Engineer: The target is thymidine kinase: MRGVIRELSHCDFLRCPDDNIAMAKLFFRYAAMNAGKSTALLQVAHNYEERGHRVRIFTSATDNRYGQGFVTSRLGPQREAELFSPETDFAAIFDAAERVSCLLIDEAQFLTEAQVWALHAIAHIKGTPVICYGLRTDFRGQLFPGSASLLGLADEMDEMKTICHCGRKATMNMRVDEHMKRVTEGAQVEIGGNARYRAVCGRCFHSL

The starting binder is: QHEFHFIVEFENEDGKYEAEAKYYGLPIFIEDLIDENGKPLYDIDEKENYKIHVQANKKAFEVADELVEEEEQ

Predicted structure:
Amino acid sequence: MRGVIRELSHCDFLRCPDDNIAMAKLFFRYAAMNAGKSTALLQVAHNYEERGHRVRIFTSATDNRYGQGFVTSRLGPQREAELFSPETDFAAIFDAAERVSCLLIDEAQFLTEAQVWALHAIAHIKGTPVICYGLRTDFRGQLFPGSASLLGLADEMDEMKTICHCGRKATMNMRVDEHMKRVTEGAQVEIGGNARYRAVCGRCFHSL
Amino acid sequence: QHEFHFIVEFENEDGKYEAEAKYYGLPIFIEDLIDENGKPLYDIDEKENYKIHVQANKKAFEVADELVEEEEQ
């Protein structure tokens, strides 16, 4: 497949000391619902920790009002996570804590534009990789604010694939009622609600 | 810094699997995990899917560590 790329230049010795932190990236890994985003996040955390590294895990406070967050695989393991809200100052809380090797952000669609810029600076200026997991669009096909900013600013973007009931790749989230009929109205975020969702392809998104 | 994109193949008691791995140093991402018939694992039992992803991650690190060592020799 692609070969190894290793680049050295004399500028690396004059401006940026040999410090692999300077190559840290902002990643956006997006998927429709039920594609295993939280499971993938926890596997990355495990991979760092198995190699003697520490990570910090964040998730949105949107549905976690008790001040304690978790990232939970539907399959068992759960991890304590720090909560973020639109008021969270990532630069400040990053600087106040002991340095870690990676930030893992779940529910990244709920970040603000300013927060995505702060995470971008953590990657590019502070040298700590930031890996964001989240949705791209809501049930109406409209971008979440964090997702819009991440699509513009992330250095790497990866789609985590899942399958539509019709057999095509699922890329969108359809909100459905108890009869599996599409719901096209409602808040982008249903706090305390029992909203039901299906990951679907673009064709099925239009069909109902 | 080393960045690799490669295919990993591995097996367990239930079958043989293949995935694409993207290596960015400590981050490794597993993509397009399939069984020996080319079937994606989206809709298998969630616990089983997790186990297979863990195995893919382990294999991908083993391959990446070997590739790094070869480059540095």

Analyst: All structures and binding outcomes here are computed predictions; none is a measurement.

Engineer: The first mutant swaps H to Y at position 2, Y to F at 24 and I to R at 30. Binder H2 has no stable contact, Y24 rests against target F27 and hydrogen-bonds to E156, and binder I30 grazes target R29. What happens?

Analyst: It is expected to be a far weaker binder, with no reliable placement on the target. Losing the tyrosine hydroxyl or putting arginine near target R29 might hurt, but neither can be singled out.

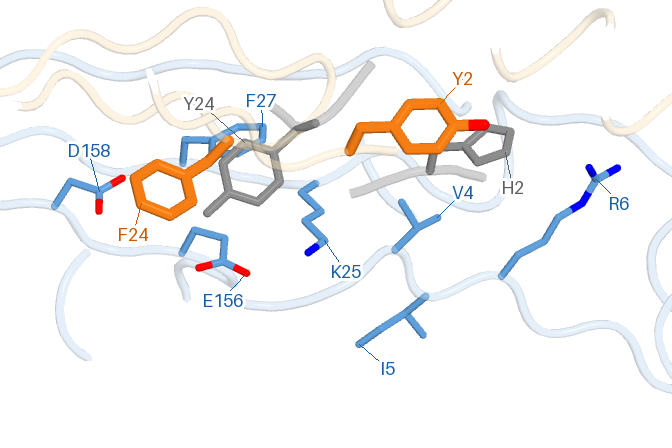
Y to F at 24 and H to Y at 2, overlaid on the earlier pose near target K25, F27 and E156, with old side chains gray, new ones orange and target residues blue. Only one of the repeated predictions is pictured each time, with dashes for its possible hydrogen bonds; the text goes by what most predictions agree on, which may be fewer bonds.

Engineer: Take E to D at position 3, F to L at 29 and E to A at 71. Binder E3 forms a salt bridge with target K25, F29 lies against target F27, R29, V44 and I131, and binder E71 is free.

Analyst: This is predicted to destabilize the complex. The binder shifts, D3 keeps the bridge and A71 stays free. Leucine loses target V44 and I131, so it may underfill that hydrophobic patch.

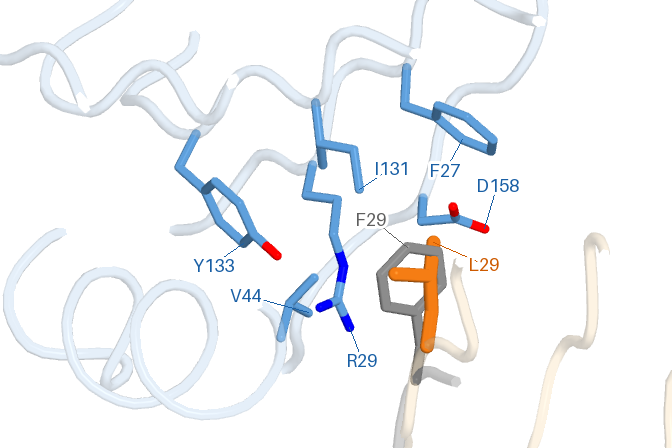
F to L at 29, beside target F27, R29, V44 and I131.

Engineer: What about Q to M at position 1, where the glutamine leans on target M23?

Analyst: Predicted binding is essentially unchanged. The pose moves, methionine only brushes target E7, and binder E71 pairs with target R6. The M23 contact seems dispensable.

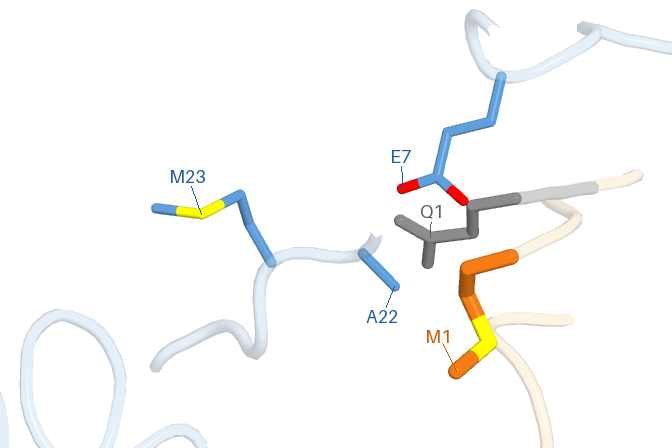
Q to M at 1, with target E7, A22 and M23.

Engineer: Now E to T at position 3, E to P at 46 and E to G at 71. Binder E3 bridges to target K25 but sits near the like-charged E156. Binder E46 touches target L75 and bridges to R74, while position 71 touches nothing.

Analyst: The mutant is expected to be a stronger binder and becomes the working design. Binder T3 and G71 make no lasting contacts, and P46 keeps target L75. In a shifted pose, binder N49 gains target L75 and binder N57 packs against target Q43 and N47, though binder Y42 leaves target K161 and T162. The new packing may outweigh the lost salt bridges, but no single swap can be credited.

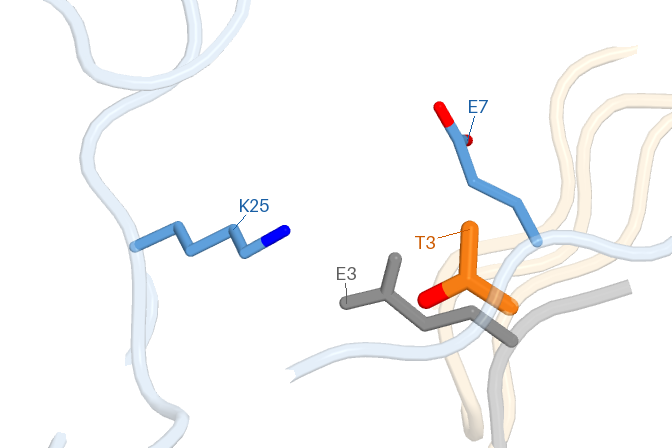
E to T at 3, near target E7 and K25.

Engineer: Suppose we swap T to E at position 3, P to I at 27 and G to E at 71. Of these, only binder P27 touches the target, at Y48 and I131.

Analyst: Together they are predicted to stabilize the complex, and all are carried forward. Binder E3 regains target K25, and E71 remains free. Isoleucine keeps proline's partners and adds target F27 and P129. A branched hydrophobic side chain plausibly fills this surface better, although the restored bridge may contribute.

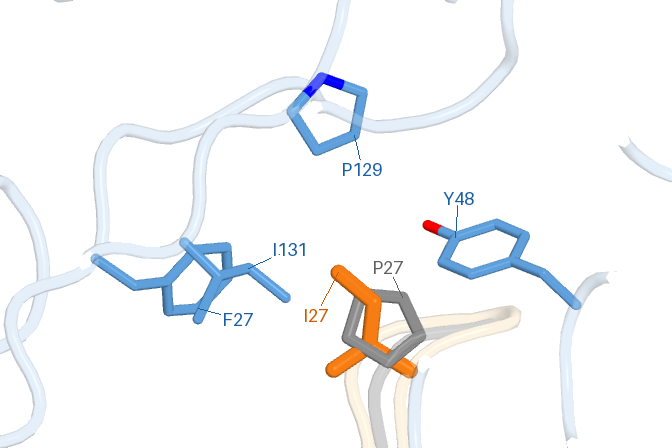
P to I at 27, among target F27, Y48, P129 and I131.

Engineer: And F to W at position 29 alone? The phenylalanine contacts target F27, R29, V44 and I131.

Analyst: Expect a much weaker binder. Tryptophan retains target F27 and R29 but trades V44 and I131 for the charged D158. The larger ring probably cannot settle into the hydrophobic patch.

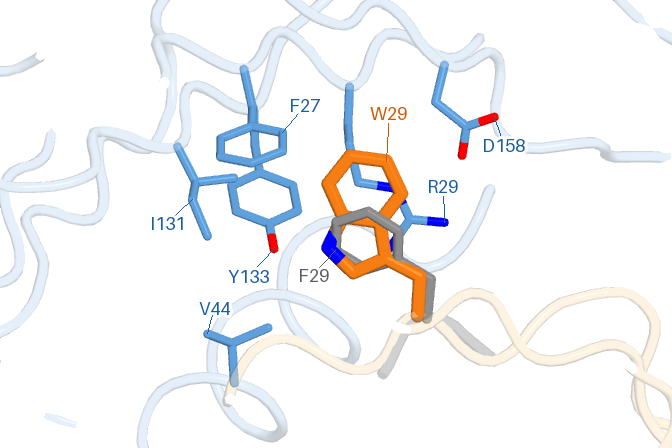
F to W at 29, with target F27, R29, V44, I131 and D158.

Engineer: Consider E to N at position 3, Y to W at 50 and K to M at 58. Binder E3 pairs with target K25. Binder Y50 touches target T39, L75 and P77 and hydrogen-bonds to Q43, while binder K58 skims target E50.

Analyst: The set is predicted to destabilize the complex. The binder moves, N3 hardly reaches target K25, and M58 has no partner. Tryptophan gains target L42 and H46 but gives up L75 and the hydrogen bond. Either lost polar link could matter.

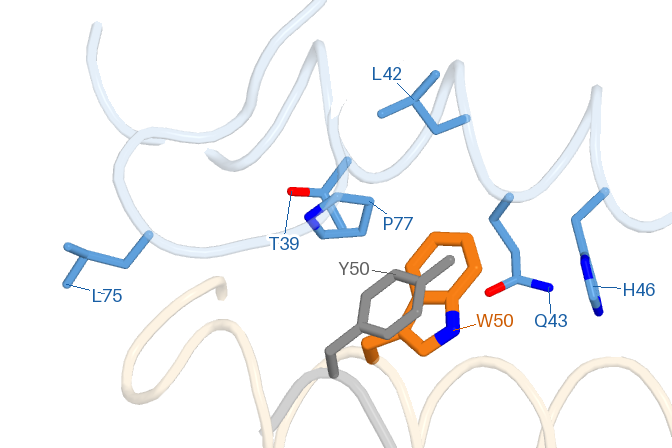
Y to W at 50, near target T39, L42, Q43, H46 and L75.

Engineer: How does P to L at position 46 fare? The proline sits against target L75.

Analyst: It is expected to be a stronger binder, so the working design takes it. Leucine itself scarcely touches target L75. However, binder I44 gains target G36 and T39, and binder Y42 recovers target K161, while binder N49, Y50 and N57 lose some packing. Removing proline's backbone constraint may let the loop settle better.

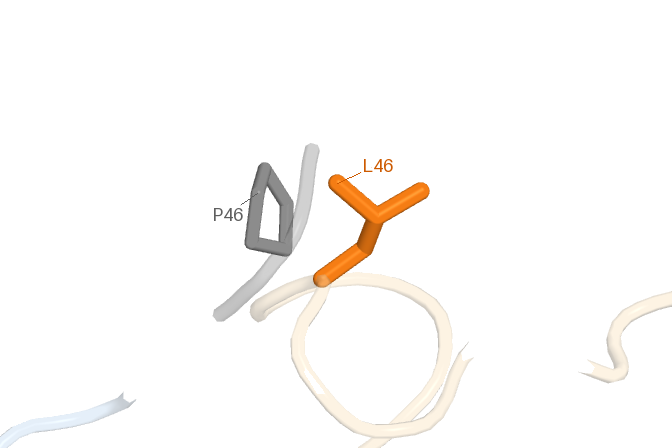
P to L at 46, with the old binder overlaid on the new pose and no target residue near enough to draw.

Engineer: Try F to A at position 29, Y to E at 42 and E to V at 71. Binder F29 covers target F27, R29 and I131, binder Y42 lies on target K161 and I163, and binder E71 grazes target I5 and R6.

Analyst: That is predicted to destabilize the complex severely. The pose shifts, A29 and E42 keep only glancing contacts, and V71 has none. Stripping aromatic rings from separate patches is the likely cause, though their shares are unknown.

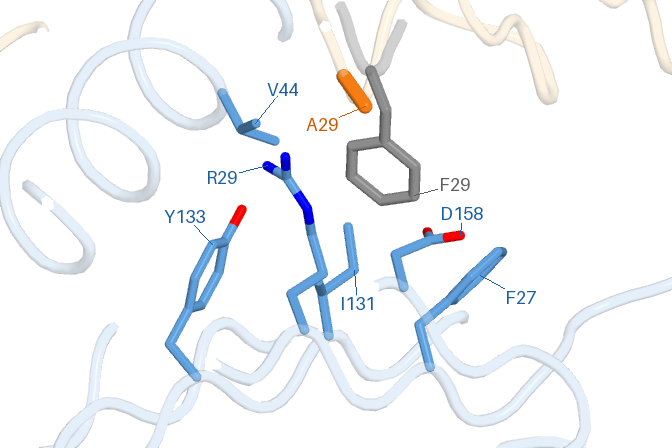
F to A at 29, facing target F27, R29 and I131.

Engineer: What of Y to F at position 24, L to E at 26 and N to F at 57? Binder Y24 touches target F27 and E156, and binder L26 touches target Y48, R51 and H53. Binder N57 meets target Q43 and hydrogen-bonds to N47.

Analyst: A weaker binder is expected. F24 keeps its partners, and E26 adds a salt bridge to target R51 and a backbone hydrogen bond to N47. But binder F57 and Y50 lose their hydrogen bonds to target N47 and Q43. Those losses, or a charge beside target Y48, may outweigh the gains.

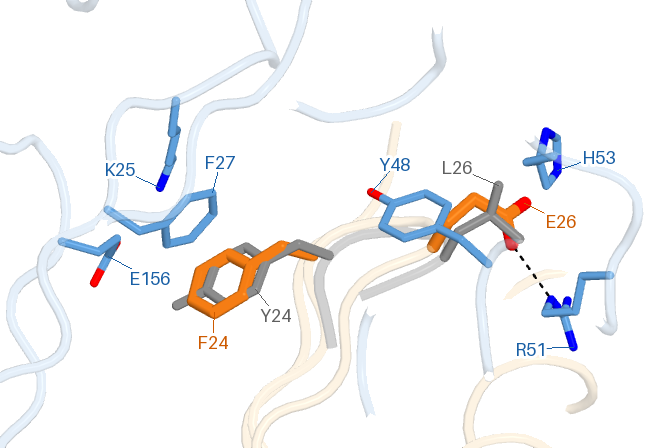
L to E at 26 and Y to F at 24, with target F27, Y48, R51, H53 and E156.

Engineer: Binder L67 just brushes target V4. What does L to R at position 67 do?

Analyst: Predicted stability stays about level. Arginine finds no partner, and although the pose shifts and binder D65 bridges to target R51, no net benefit appears.

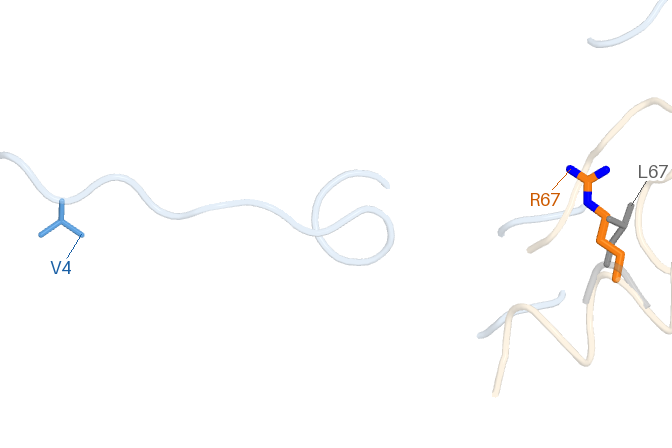
L to R at 67, near target V4.

Engineer: And E to G at position 70, where the glutamate has no regular target contact?

Analyst: It is expected to bind about as well. Glycine makes no contact either, and its usual cost to a helix does not show here.

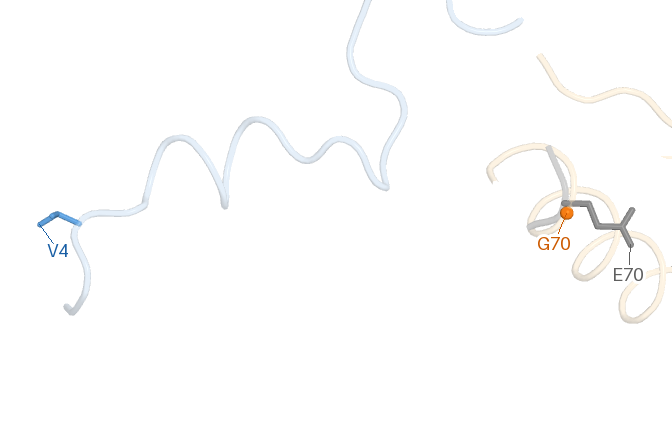
E to G at 70, with target V4.

Engineer: Take E to Y at position 3, F to I at 29 and Q to V at 73. Binder E3 bridges to target K25, binder F29 meets target F27, R29 and I131, and binder Q73 is free.

Analyst: This is predicted to destabilize the complex. Y3 only grazes target S9, V73 stays free, and isoleucine exchanges target I131 for D158. As the pose shifts, binder E31, I44 and Y50 lose links to target R29, A40 and Q43, respectively. Losing I131 recurs with every replacement at 29, suggesting that phenylalanine's shape matters.

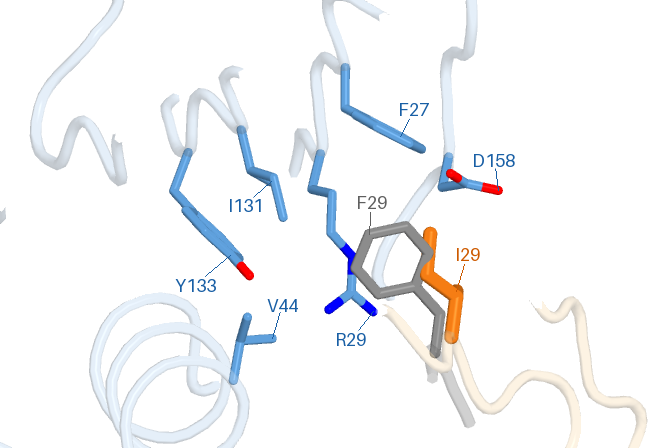
F to I at 29, beside target F27, R29, I131 and D158.

Engineer: What about K to H at position 47? The lysine lightly touches target L75.

Analyst: The prediction hardly changes. Histidine makes the same faint contact, so this side chain probably contributes little.

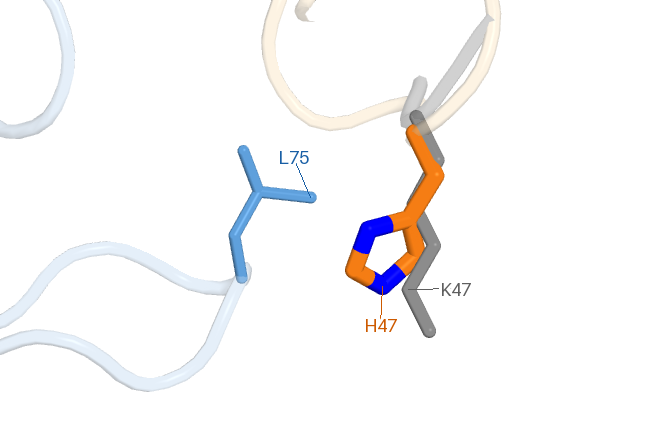
K to H at 47, next to target L75.

Engineer: And L to W at position 67, where leucine skims target V4?

Analyst: Predicted binding is again similar. Tryptophan makes no lasting contact, and the bridge from binder D65 to target R51 reappears without evident benefit.

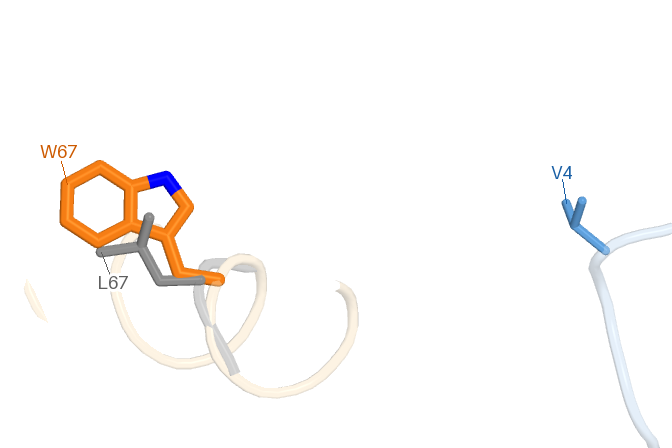
L to W at 67, near target V4.

Engineer: Which design comes out best overall?

Analyst: The working design, whose net swaps are P to I at position 27 and E to L at 46: QHEFHFIVEFENEDGKYEAEAKYYGLIIFIEDLIDENGKPLYDIDLKENYKIHVQANKKAFEVADELVEEEEQ

It is expected to be a far stronger binder than the start, with a confidently predicted interface.

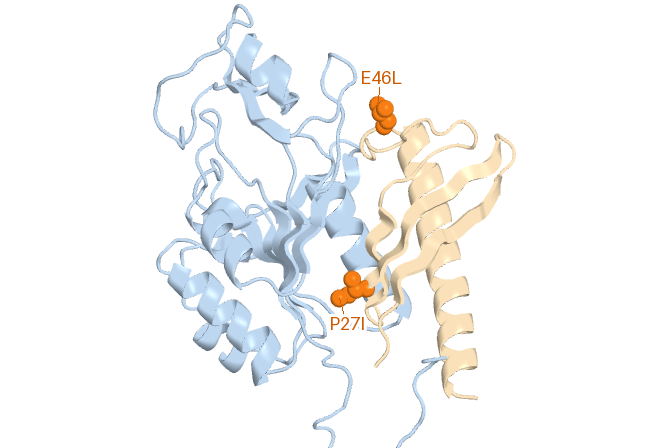
The final complex, with the target pale blue, the binder pale orange and side chains differing from the start as orange spheres.

Engineer: So what does this target want?

Analyst: The predictions favor hydrophobic cover of target F27, Y48 and I131, supplied by binder Y24, L26, I27 and especially F29. They favor leucine over proline at binder position 46, with nearby I44 against target G36, T39 and A40, and Y42 against target K161 and I163. Binder Y50 and N57 provide hydrogen bonds to target Q43 and N47, and F61 rests on target N47 and R51. Salt bridges join binder E3, K22, E31 and D32 to target K25, D158, R29 and K161, respectively.

Avoid enlarging or shrinking binder F29. Be wary of charges at binder positions 26 and 42 and of losing those hydrogen bonds, though that evidence comes from combined swaps. Little is predicted to be gained at positions 1, 47, 67 or 70.